A protein surface that mixes charged, polar and nonpolar groups poses a chemical problem: a binder must cover the nonpolar parts while replacing the hydrogen bonds that polar groups lose with the displaced water. Here that surface is a patch of strands and loops on a mannose-6-phosphate isomerase type II C-terminal domain-containing protein from the Terrabacteria group, and the binder is a nanobody.

The target sequence is: MNMYKNSQQETVERPWGNYTVLHQDAGYKVKIIEVNPGSKLSLQLHHKRSEHWVVLSGEAKITRDEEIFVLKPQESIDIPKEAKHRLENPTKVPLSIIEIQNGDYLEEDDIVRFDDIYGRTNS

The starting nanobody is: QVQLQESGGGLVQPGGSLRLSCAASGTLFIFAAFGWYRQAPGKERELVASISITGRTNYAESVEGRFTISRDNVKNTLYLQMNSLKPEDTAMYYCRDYATGSWGQGTQVTVSS

Computed backbone of the complex, before any changes:
Amino acid sequence: MNMYKNSQQETVERPWGNYTVLHQDAGYKVKIIEVNPGSKLSLQLHHKRSEHWVVLSGEAKITRDEEIFVLKPQESIDIPKEAKHRLENPTKVPLSIIEIQNGDYLEEDDIVRFDDIYGRTNS
Amino acid sequence: QVQLQESGGGLVQPGGSLRLSCAASGTLFIFAAFGWYRQAPGKERELVASISITGRTNYAESVEGRFTISRDNVKNTLYLQMNSLKPEDTAMYYCRDYATGSWGQGTQVTVSS
């Protein structure tokens, strides 16, 4: 039995940048997320998953609940279930992170958005 | 110990073309985004173009449509194709690795009328 499985790497375009699922199995999903210069994701939370973010390149401004963090490459942060969070790229260069999701339900519909500046309803 | 080595600069007439290269070693090239910068005498170093890990590009307004940044993840090399060169493009050109913050030593581009 070959322990290595084919993974489908499909890049999803968003107004702020893109993400690609690098690998997933029961209980976890790994994405690379790219944020365009000057762009930010919506303030959001998830009910059924936690996340761990590691900065690969660029510099990240991160909101977690009431706290603001600025992370540089190789720095990381945990996002617990139900924590409000936002990833922002306030710089003029690309931002890239690895996101590791953990939980029993990792579908893309587990999201509550609070300030979607891109006009996406119900998401 | 990241090492970035630019090459391909030189003297060129207005309207000409040059292709700059930046060979990278001592880094995980595929995990870094990169940029090209330039510095003219007496001026601050300015961003010219950037390229993300997955190949998304951005350009300064002054070079858009004339310059193309690209990357070769097999050769660990960053490129800047410069077309329709103008005297105001005269500068020392540097590459930068955004994962480590490292700079190359630069390559001179001179566009003389």

Residues are numbered sequentially along each chain, without an antibody numbering scheme. Every complex is a computed model, and every binding outcome is a prediction rather than a measurement. Each design is made from the template, meaning the best design so far, initially the starting nanobody.

The first design changes A to R at position 33, in CDR1. The alanine rests on target P94, and its backbone hydrogen-bonds to target S57. The predicted effect is negative. No reliable binding pose emerges, perhaps because a long, charged side chain does not fit here.

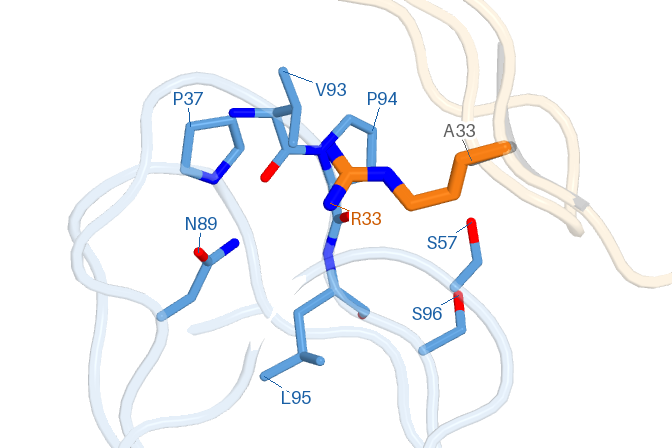
A to R at position 33, overlaid on the template's pose, with the old side chain gray, the new one orange, and target residues including S57, P94 and S96 blue. In every panel, a dashed line is a polar contact in that particular model; only those that persist from model to model count as bonds in the text.

The same alanine, beside target S57 and P94, is next edited from A to L at position 33. This design underperforms in silico. Its placement is uncertain, and since leucine is uncharged, bulk or shape may be the obstacle.

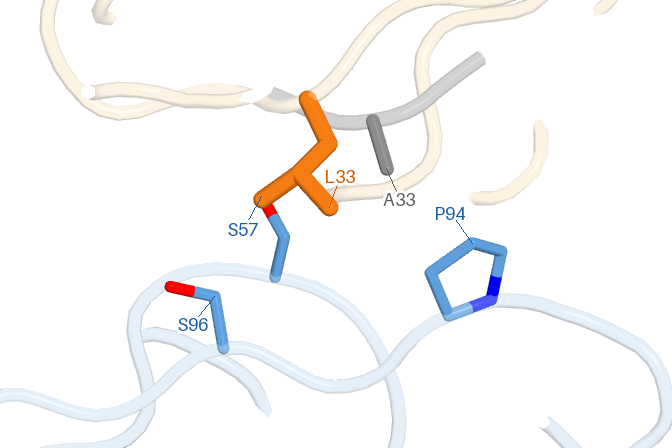
A to L at position 33, with target S57, P94 and S96.

Also in CDR1, F to M at position 31 replaces a ring that only grazes target L56 and S57. The edit is predicted to be deleterious. The complex is poorly defined, a result those marginal contacts do not explain.

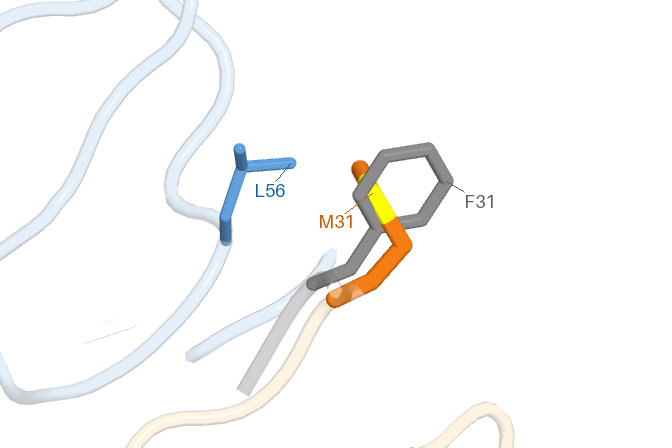
F to M at position 31, with target L56.

In CDR2, one design combines S to D at position 50 with S to H at position 52. Both serines touch target P94, and the latter hydrogen-bonds to target E34. The pair is inferior by the score, with no dependable pose. Charge beside proline or crowding near the glutamate could be responsible.

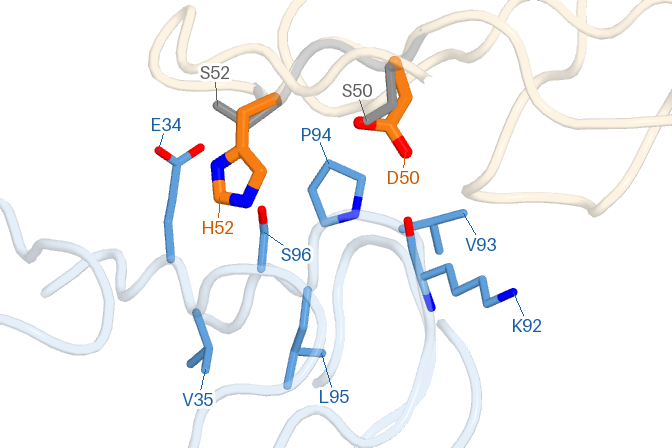
S to D at position 50 and S to H at position 52, overlaid on the template's pose near target E34 and P94.

In CDR3, Y to N at position 98 alters a residue that lies against target V93 and P94 and shares a main-chain hydrogen bond with target G58. The design underperforms in silico. Its contacts cannot be assigned, but asparagine probably covers this nonpolar patch poorly.

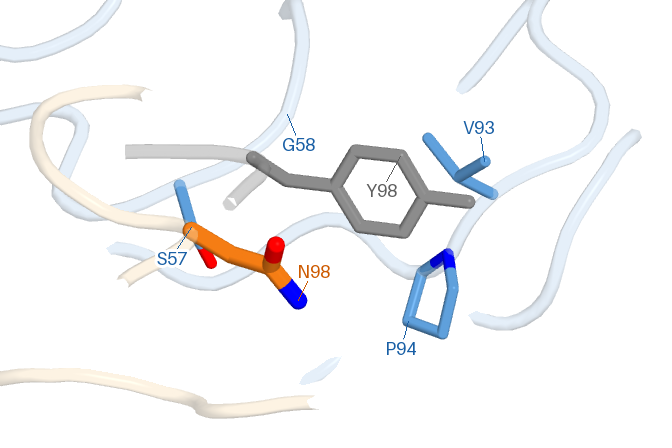
Y to N at position 98, with target G58, V93 and P94.

The next edit is I to F at position 53. The isoleucine nestles among target I32, L56 and S96, its backbone bonded to target E34. The predicted effect is negative, and the pose is unresolved. A rigid ring may not fit where a branched chain does.

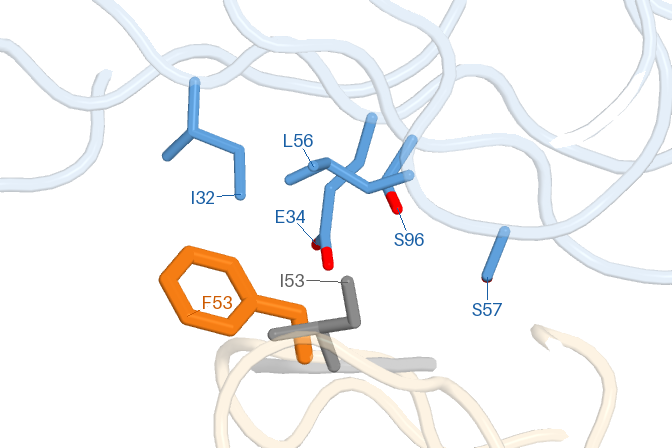
I to F at position 53, with target I32, E34, L56 and S96.

Changing A to V at position 99 enlarges a residue that lightly brushes target L56, S57 and P73. By the score, the result is inferior. No clear binding mode appears, possibly because there is little room for branching.

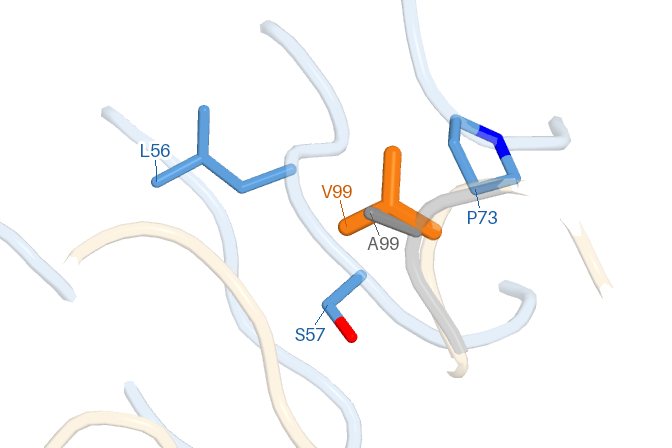
A to V at position 99, overlaid on the template's pose near target L56, S57 and P73.

With S to F at position 50, a ring replaces a serine that touches target P94. This is predicted to be deleterious. The binder cannot be placed reliably; aromatic rings often stack on proline, but this position may lack the space.

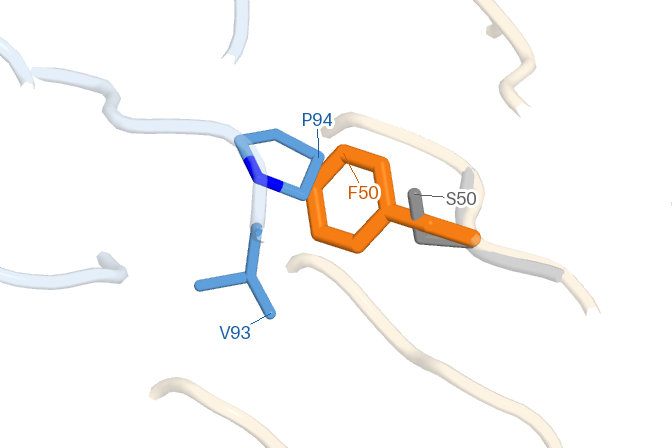
S to F at position 50, overlaid on the template's pose near target V93 and P94.

Another design pairs R to E at position 56 with N to S at position 58. The arginine forms a salt bridge with target E13, and the asparagine touches target P37. It underperforms in silico, leaving the interface uncertain. Repulsion between glutamates is plausible, although neither edit is tested alone.

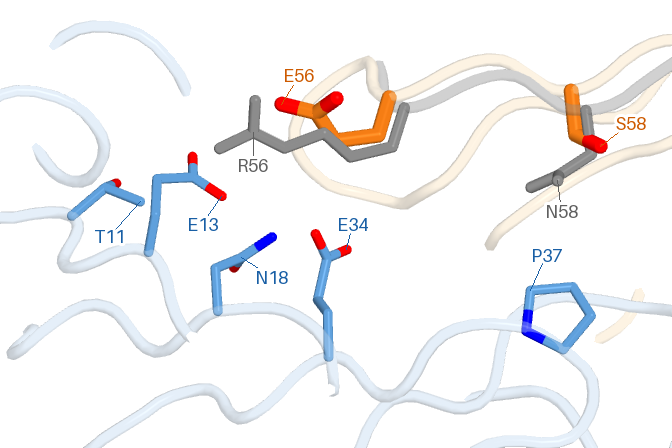
R to E at position 56 and N to S at position 58, with target E13, E34 and P37.

Next come S to A at position 50 and Y to W at position 98. Both old residues contact target P94, and the tyrosine also meets target V93 and G58. Their joint predicted effect is negative, with no trustworthy pose. Tryptophan may be too large, or the serine hydroxyl may matter.

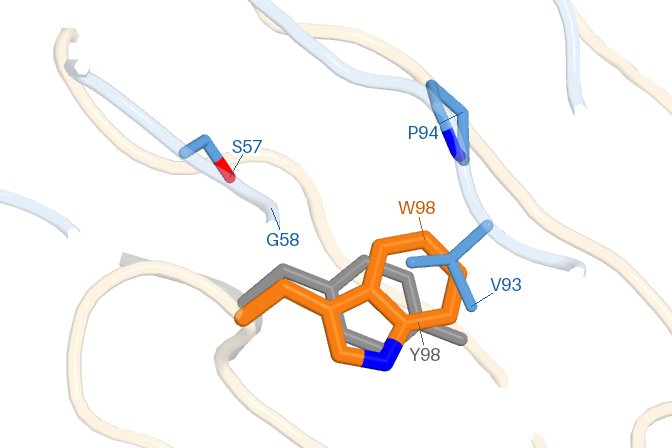
Y to W at position 98, with target G58, V93 and P94.

The edit Y to F at position 98 removes only the hydroxyl from the ring lying on target V93 and P94. This design outperforms the template in silico by a wide margin and replaces it. Binder F98 keeps that packing and the main-chain bond to target G58, while binder A99 now settles against target S57. A likely reason is that the hydroxyl was costly to bury or hindered close seating of the loop.

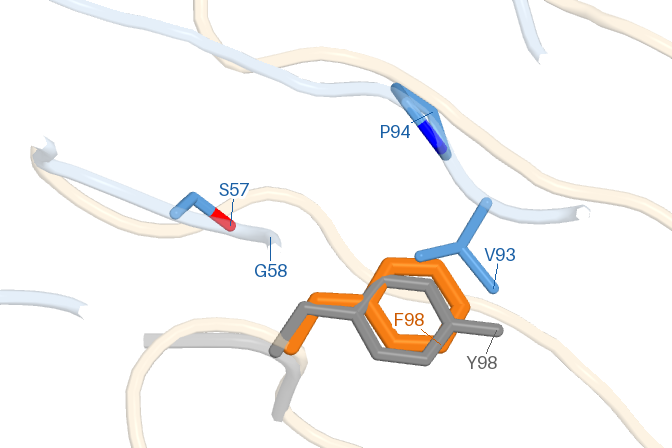
Y to F at position 98, with target S57, G58, V93 and P94.

On this template, R to T at position 56 and F to H at position 98 replace the partner of target E13 and the ring on target V93 and P94. The design is far inferior by the score and has no defined pose. Lost charge pairing, a more polar ring, or both could account for this.

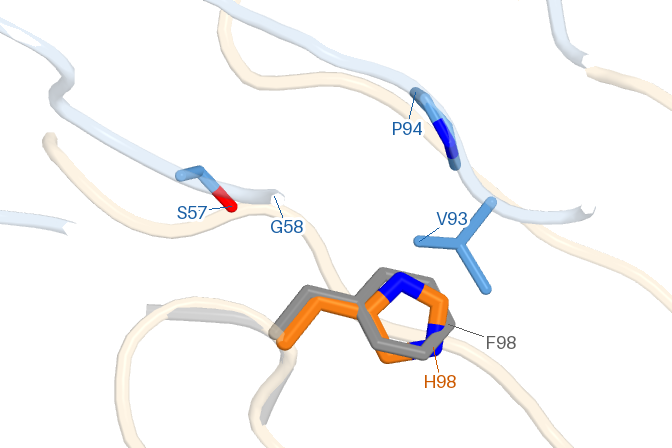
F to H at position 98, overlaid on the template's pose near target G58, V93 and P94.

The following design makes R to K at position 56, opposite target E13, and A to L at position 99, against target S57. The predicted effect is strongly negative, and the contacts are indeterminate. Lysine keeps the charge but may miss arginine's geometry, while leucine may crowd the serine.

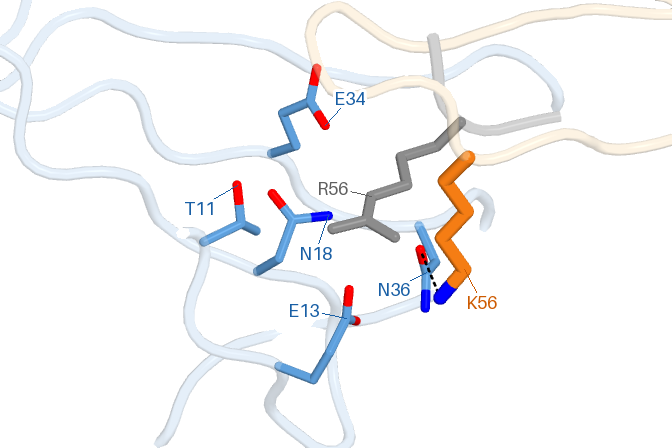
R to K at position 56, with target E13, N18 and E34.

Combining R to S at position 56 with F to V at position 98 again alters the bridge to target E13 and the cover over target V93 and P94. This is predicted to be highly deleterious. No convincing complex forms, perhaps because the shorter side chains cannot reach those partners.

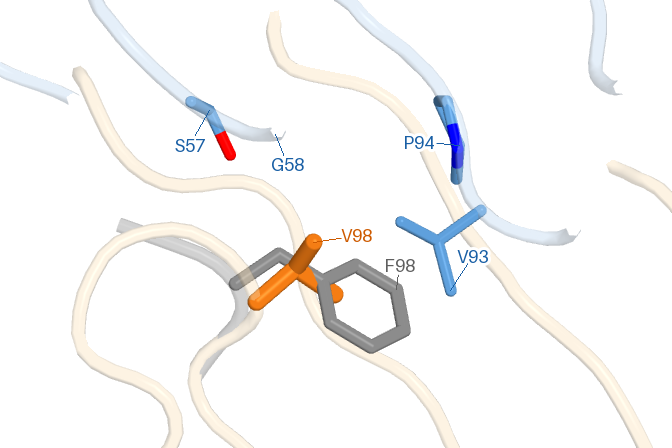
F to V at position 98, overlaid on the template's pose near target G58, V93 and P94.

Consider now A to N at position 33 with S to T at position 52. In the template, the alanine contacts target S57 and P94, and the serine hydrogen-bonds to target E34. The design is far superior by the score, and both edits join the template. Binder N33 retains its backbone bond to target S57, packs against that residue, and hydrogen-bonds to target S96 and the backbone of target P94. Binder T52 keeps the bond to target E34 and packs against target E34 and P94, while binder I53 loses contact with target S96. Asparagine seems to satisfy polar groups that the similarly sized leucine cannot, and threonine adds a methyl without losing the hydroxyl, but their contributions cannot be separated.

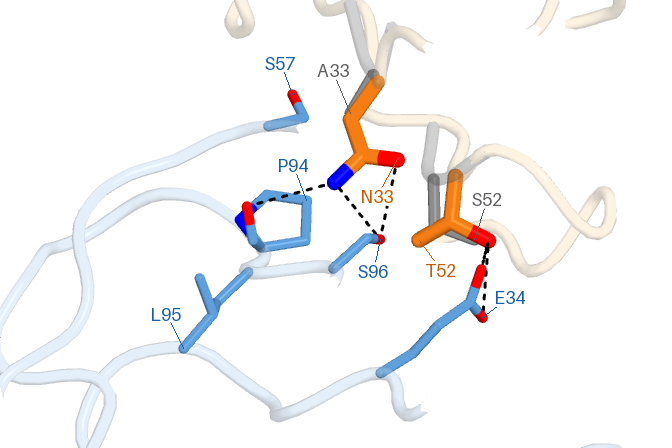
A to N at position 33 and S to T at position 52, with target E34, S57, P94 and S96.

The edits I to W at position 53 and R to F at position 56 replace the side chain on target I32 and L56 and the one paired with target E13. The design underperforms greatly in silico, with no settled orientation. An oversized ring or the missing salt bridge may be the cause.

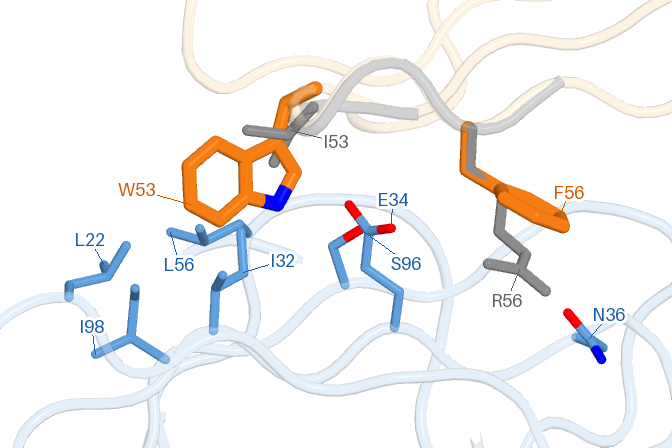
I to W at position 53 and R to F at position 56, overlaid on the template's pose near target I32, E34 and L56.

With N to F at position 58, a ring replaces an asparagine that makes no consistent target contact in the current template. The edit is predicted to be beneficial and is kept. Binder F58 lies against target N36, P37 and P94, probably extending the interface over the nonpolar proline rings.

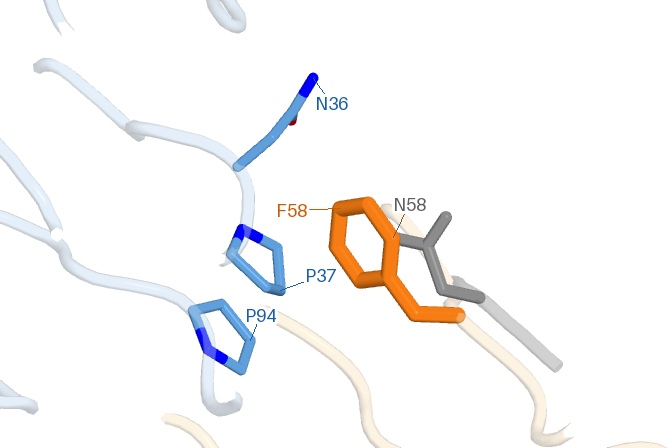
N to F at position 58, with target N36, P37 and P94.

The best design overall carries N33, T52, F58 and F98. It far outperforms the starting nanobody in silico, and its interface is modeled with confidence.

Its sequence is: QVQLQESGGGLVQPGGSLRLSCAASGTLFIFANFGWYRQAPGKERELVASITITGRTFYAESVEGRFTISRDNVKNTLYLQMNSLKPEDTAMYYCRDFATGSWGQGTQVTVSS

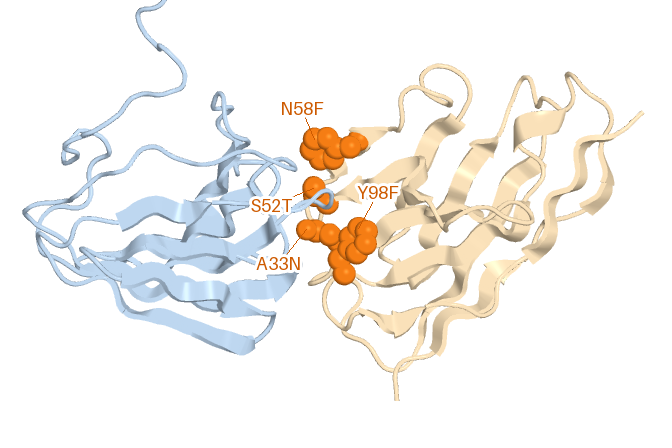
The whole final complex, with the target pale blue, the binder pale orange, and the side chains that differ from the start as orange spheres.

Against this target, the predictions favor a binder that surrounds target P94 and satisfies the polar groups nearby. Phenylalanines at binder positions 58 and 98 cover the loop prolines and target V93, while a compact amide at position 33 bonds to target S96 and the P94 backbone. Binder T52 and T54 offer hydroxyls to target E34, binder I53 fits against target I32 and L56, and binder R56 pairs with target E13. Small residues suit binder positions 50 and 99, and the CDR3 backbone bonds to target S57 and G58.

The predictions disfavor arginine or leucine at binder position 33, methionine at 31, aromatic rings at 50 or 53, added bulk at 99, and polar groups at 98. Every design that replaces binder R56 also underperforms, though always alongside another edit, so keeping the arginine is the cautious choice.